# Editing a minibinder against nogalonic acid methyl ester cyclase

The target is nogalonic acid methyl ester cyclase from *Streptomyces nogalater*.

Target sequence: MVSAFNTGRTDDVDEYIHPDYLNPATLEHGIHTGPKAFAQLVGWVRATFSEEARLEEVRIEERGPWVKAYLVLYGRHVGRLVGMPPTDRRFSGEQVHLMRIVDGKIRDHRDWPDFQGTLRQLGDPWPDDEGWRP

Starting binder: MTFREQYLAFLVRQYRSAKEVAKDDDTMDMSDVIEQWARELRDFRKRYGKSDPKAARIIDEVLRS

Predicted structure:
Amino acid sequence: MVSAFNTGRTDDVDEYIHPDYLNPATLEHGIHTGPKAFAQLVGWVRATFSEEARLEEVRIEERGPWVKAYLVLYGRHVGRLVGMPPTDRRFSGEQVHLMRIVDGKIRDHRDWPDFQGTLRQLGDPWPDDEGWRP
Amino acid sequence: MTFREQYLAFLVRQYRSAKEVAKDDDTMDMSDVIEQWARELRDFRKRYGKSDPKAARIIDEVLRS
């Protein structure tokens, strides 16, 4: 999974992404399930945080079929993020991912990116507030 | 939707997603994620709750559940 985000290559994602893959957060943003939905997410990340974006693994926990991954995303803010216009600033942000492995492939995926910490690095954490400054 | 409204919706979704998956007895311990996003909701309420009473009520209801 991390390699696809770091290289932008998605030609082998069906080797580790289940045909019924679903991240509920992506249902509102285009392709709904499967390896193509995962590939779309990779493309969005790189369009938003630049082609130089990378994920770094900090810690992996496993329990039965569940994998909980603590990651750090490094990037440059070049695309629209939660309504915020691009700032062209570099940042790092922690993310927690929870995945369920089915038939040796990732089927269920949820993620919790720390956009609050990211927003603080890009400027004001509250852009509608008088305190917003890039 | 305004940026502030979009951001509140995002915070609520993140919190609810963590609470929902934590109900599964055989999943991972999600208490760190739940507490982080509860804190973000409380910070939002502190910043905007006086000027946006509907947001404050939404946050209070979400955290009460």

Every structure and binding effect here is computed rather than measured.

## The two helices

How is binding affected by Q6→E, Y7→Q and D43→N? Binder Y7 rests against target Q116, L119 and W126, while Q6 and D43 graze target G83 and W126, respectively.

Hardly at all, by prediction, so the starting design stays. E6 forms a salt bridge with target R80, and Q7 meets target F115. The new charge pair may offset the lost ring.

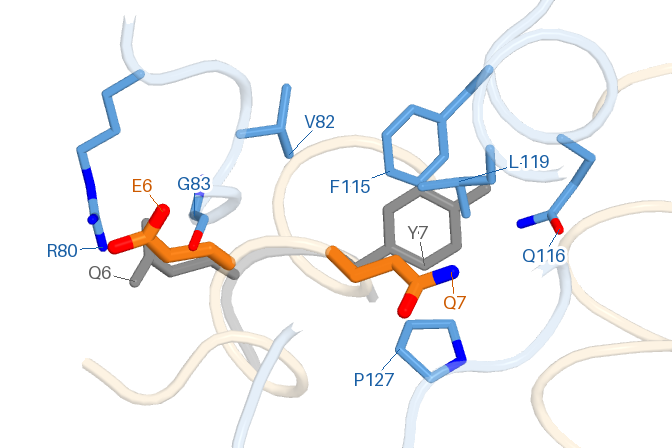
Y7→Q and Q6→E near target R80, F115 and L119, with old side chains gray, new ones orange and target residues blue. Each close-up shows one of several predicted models, with close polar atoms joined by dashes; the description keeps to bonds found in a majority of the models.

Do S17→W, W37→T and D43→V raise binding, lower it or leave it unchanged? Binder S17 hydrogen-bonds to target R110, W37 lies against target W112, P113 and Q116, and D43 skims target W126.

Predicted binding is about unchanged, and the edits are dropped. W17 reaches target P24 and A25, while T37 keeps little contact, so gain and loss may cancel.

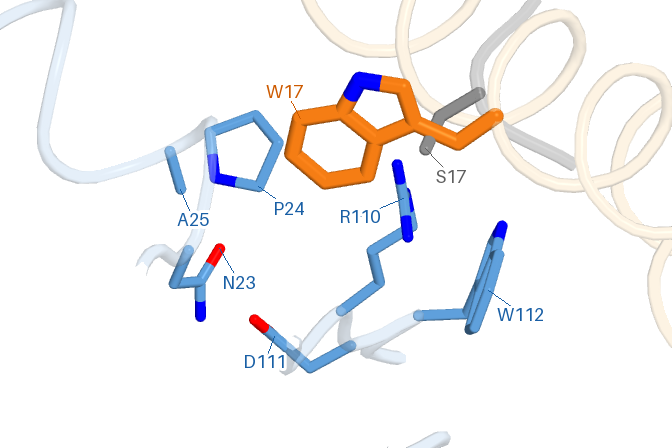
S17→W beside target P24, A25, R110 and W112.

## The loop and second helix

Do T27→V, M28→P, E40→F and D43→N make a gain-of-binding variant? Binder T27 and M28 sit around target R63 and W66, E40 pairs with target R120, and D43 grazes target W126.

Yes, a gain is predicted, making this the best design so far. V27 adds contact with target L98, and F40 lies against target D114 and Q116. Extra nonpolar contact and a proline-stiffened loop could both help, though no edit is isolated.

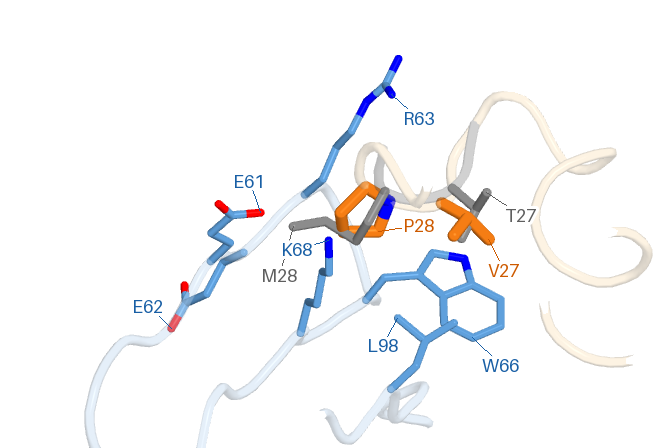
M28→P and T27→V near target R63, W66, K68 and L98.

Is this binder improved by T2→R, D25→W, V27→D and W37→I? Binder T2 has no stable partner, the D25 and V27 backbones bond to target R63, V27 touches target W66 and L98, and W37 meets target W112 and P113.

It appears not; predicted binding worsens. W25 spreads across target W66, L98 and R110, but D27 loses contact. A carboxylate probably suits that hydrophobic patch poorly.

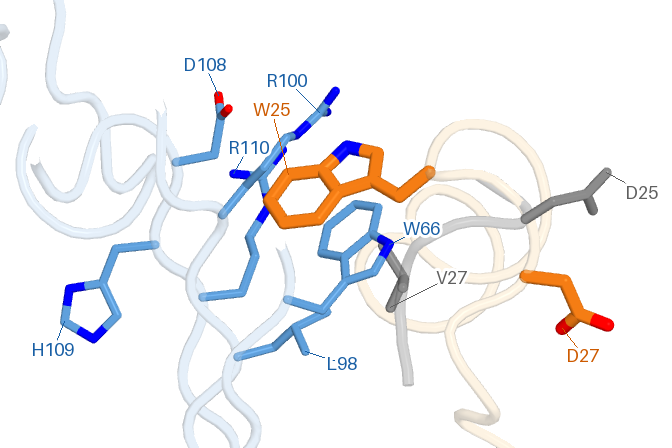
D25→W and V27→D near target W66, L98 and R110, with the old binder overlaid on the new pose.

How does binding respond to V33→K, F40→H and Y48→S? Binder V33 touches target V96 and W112, F40 meets target D114 and Q116, and Y48 leans on target W126.

The prediction barely moves. K33 keeps valine's partners, perhaps through its hydrocarbon stem, H40 hydrogen-bonds to target Q116, and S48 still touches target W126.

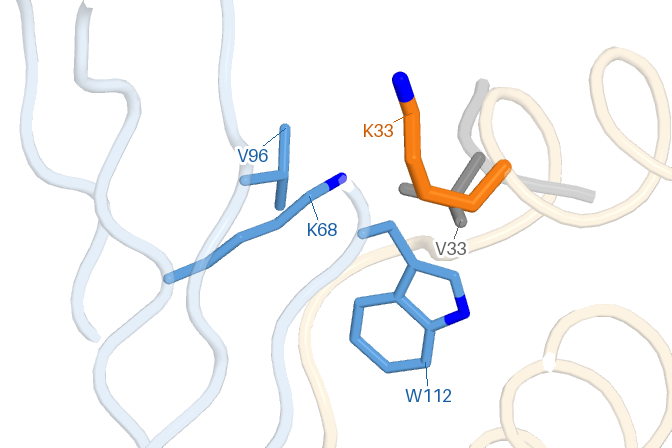
V33→K beside target K68, V96 and W112.

## Both ends of the interface

Is binding higher, lower or unchanged with Q6→D, Y7→F, D29→E and F40→R? Binder Q6 skims target V82, Y7 and F40 both contact target Q116, and D29's backbone bonds to target K68.

Essentially unchanged, as modelled. F7 loses tyrosine's hydrogen bond but still meets target L119 and W126, suggesting the hydroxyl is dispensable. R40 pairs with target D114.

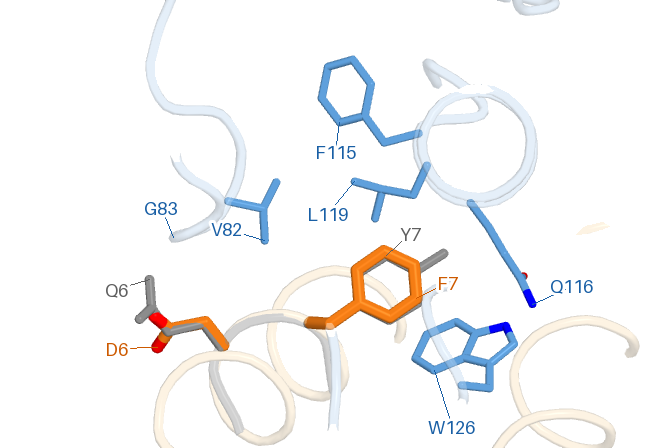
Y7→F and Q6→D near target V82, Q116, L119 and W126.

Does the binder gain affinity from F3→A, Q14→S, D24→N and D26→K? Its F3 touches target G83 and W132, Q14 hydrogen-bonds to target D111 and W112, and both aspartates brush target W66.

No, the predicted effect is neutral. S14 loses the bond to target D111, though new hydrogen bonds from binder Q6 and Y7 may compensate.

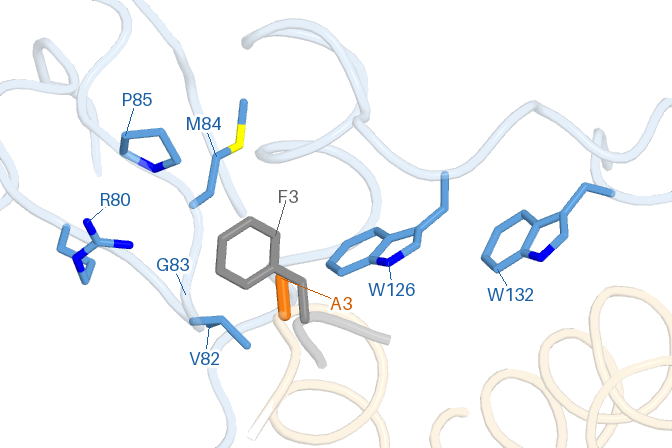
F3→A near target G83, W126 and W132.

Do D29→P and V33→M improve the binder? Its D29 backbone bonds to target K68, and V33 sits against target V96 and W112.

Apparently not; computed binding weakens. Both positions keep their partners, and although binder V21 leaves target R110, the contacts offer no clear explanation.

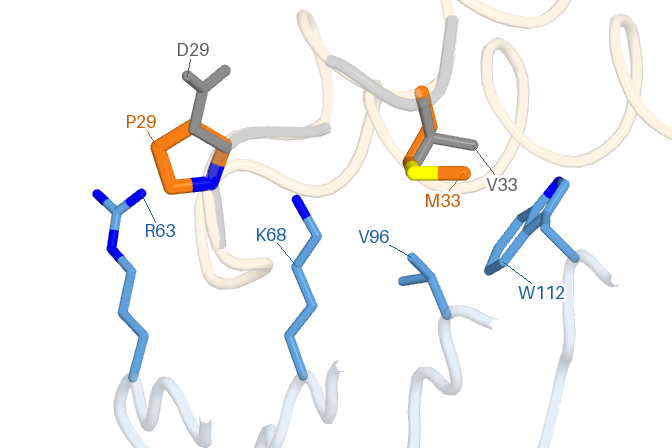
V33→M and D29→P beside target K68, V96 and W112.

What happens to binding with F3→A, R4→Q, V21→M and R47→K? Binder F3 touches target G83 and W132, R4 and R47 pair with target D128 and D124, and V21 meets target L98, R110 and W112.

Very little, by prediction. M21 adds target W66, and K47 picks up the salt bridge to target D128 that Q4 gives up, possibly evening things out.

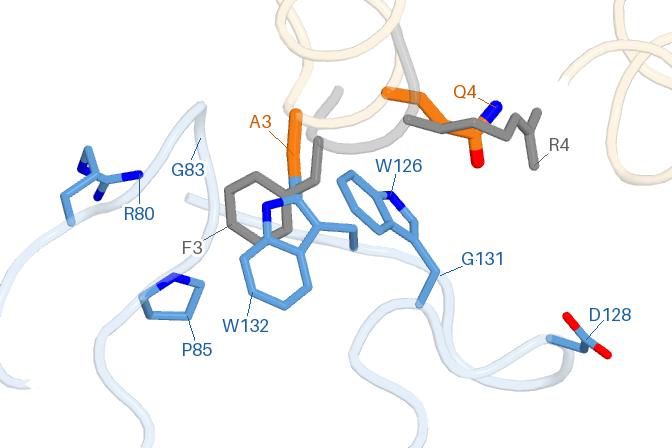
F3→A and R4→Q near target G83, W126, D128 and W132.

Do V21→M, D25→G and W37→N increase binding, decrease it or leave it alone? Binder V21 contacts target L98, R110 and W112, D25's backbone bonds to target R63, and W37 rests on target W112 and P113.

Predicted binding increases, and this candidate becomes the best design so far. M21 again reaches target W66, G25 keeps the backbone bond, and N37 makes little contact. Flexible, nonpolar methionine plausibly suits this patch, but the previous candidate had it without a gain, so the accompanying edits seem to matter.

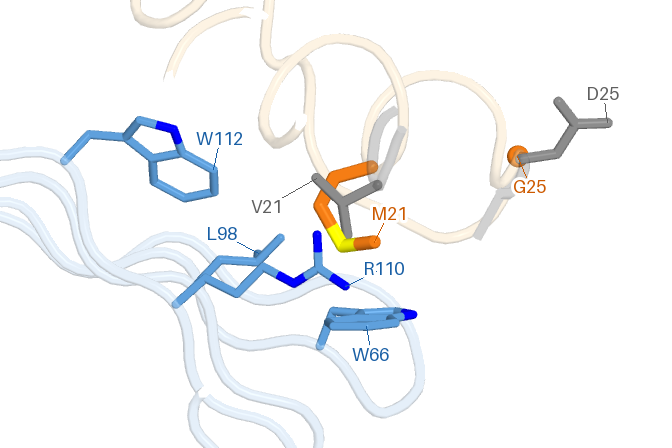
V21→M and D25→G near target W66, L98, R110 and W112.

## The first helix and its neighbours

Should F3→A, D26→A, F40→D and R47→K count as a gain-of-binding variant? Binder F3 touches target V82, P127, G131 and W132, D26 brushes target R63 and W66, F40 meets target D114 and Q116, and R47 rests on target W126.

No, it is predicted to lose binding. K47 shifts to target W132, and D40 loses contact with target D114. Repulsion between the two aspartates may contribute.

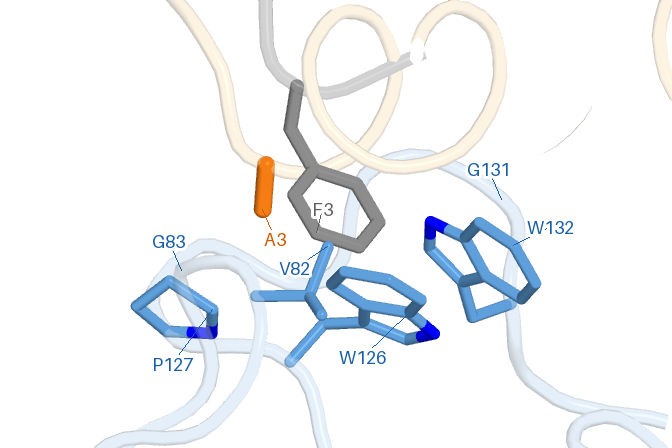
F3→A among target G83, W126, P127 and W132.

Is the binder improved by just F3→A and Q6→E? Its F3 lies against target V82, P127, G131 and W132, while Q6 has no lasting contact.

It appears so in the prediction, giving a new best design so far. A3 keeps target G131, and E6 touches target V82 and hydrogen-bonds to the target's G83 backbone. That foothold may help, but both edits appeared in earlier candidates without a gain, so any benefit seems to depend on context.

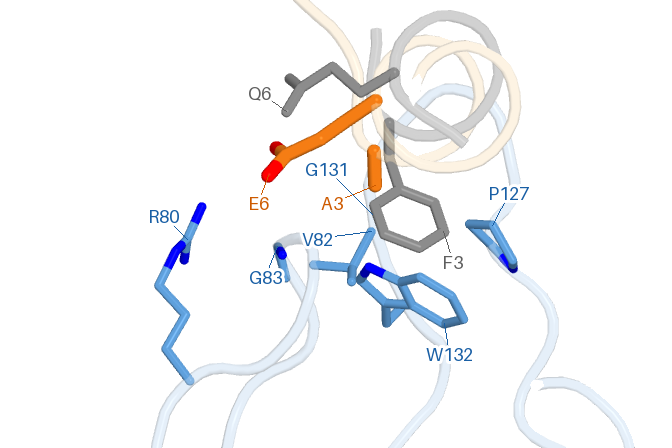
F3→A and Q6→E near target V82, G83 and G131.

How is binding affected by Y7→Q, Q14→S and F40→N? Binder Y7 nestles among target F115, L119, W126, P127 and W132, Q14 bonds to target D111 and W112, and F40 covers target D114 through Q116.

Negatively, as computed. Q7 loses both target tryptophans, S14 retains only its backbone bond, and N40 merely grazes the surface. The smaller polar side chains probably surrender too much packing together.

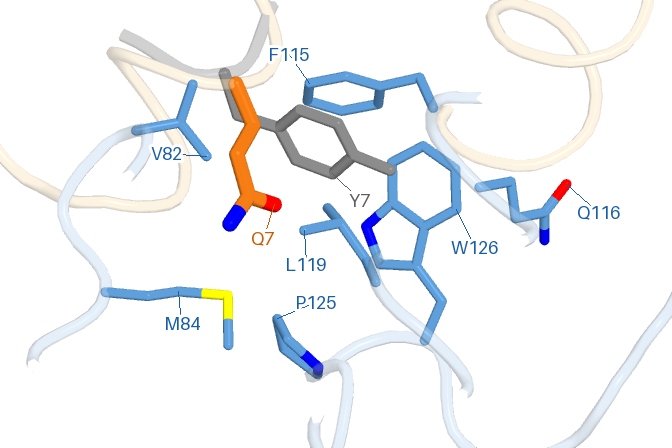
Y7→Q beside target V82, F115, L119 and W126.

Does binding rise, fall or hold with R4→Q, Y7→Q and F40→Y? Binder R4 pairs with target D129, Y7 sits among the target's aromatic rings, and F40 covers target D114 through Q116.

Predicted binding probably falls. Y40 keeps its packing and hydrogen-bonds to target D114 and F115, but Q4 disengages and Q7 loses target L119 and W126. Each glutamine was tolerated in an earlier candidate, so the combination or the changed background may be responsible.

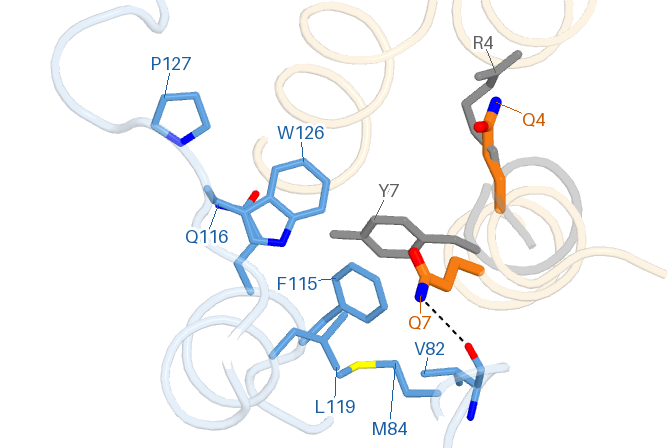
Y7→Q and R4→Q near target V82, F115, W126 and P127.

Do R4→Q, Q14→S, D26→A and Q36→A yield a gain in binding? Binder R4 pairs with target D129, Q14 bonds to target D111 and W112, D26 skims target R63 and W66, and Q36 touches target D114.

No, the predicted loss is large. The salt bridge to target D129, the bond to target D111 and position 36's contact all vanish. These losses may compound, since R4→Q and Q14→S each also appeared in a neutral candidate.

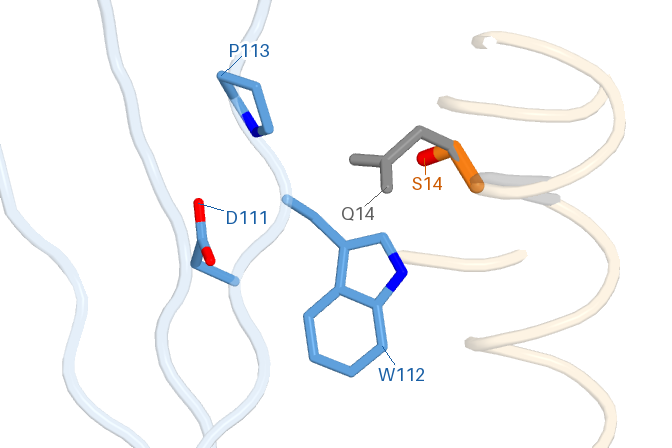
Q14→S beside target D111, W112 and P113.

## The whole interface

The best design overall carries F3→A, Q6→E, V21→M, D25→G, T27→V, M28→P, W37→N, E40→F and D43→N. Its interface is confidently modelled, and it is predicted to bind far better than the start.

Final binder: MTAREEYLAFLVRQYRSAKEMAKDGDVPDMSDVIEQNARFLRNFRKRYGKSDPKAARIIDEVLRS

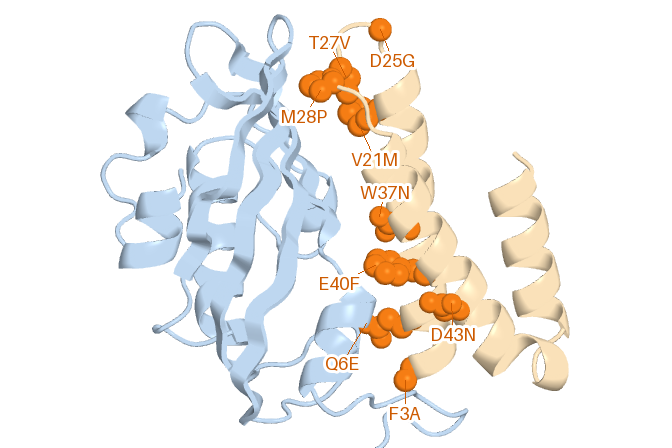
The final complex, with the target pale blue, the binder pale orange and side chains that differ from the start as orange spheres.

The predictions favor nonpolar side chains over the target's W66, L98 and W112 patch, supplied by binder M21, V27, P28, M30 and V33, with the loop's backbone bonding to target R63 and K68. They lean toward an aromatic ring at binder position 7 and phenylalanine at 40, although candidates with histidine or arginine at 40 hold level. Large rings at positions 3 and 37 appear unnecessary.

Around that core, they favor polar side chains long enough to reach their partners: binder R4 to target D129, E6 to target G83 and Q14 to target D111. Though the evidence comes from combined edits, they argue against aspartate at binder positions 27 or 40, pairing P29 with M33, and trimming several of R4, Y7 and Q14 at once.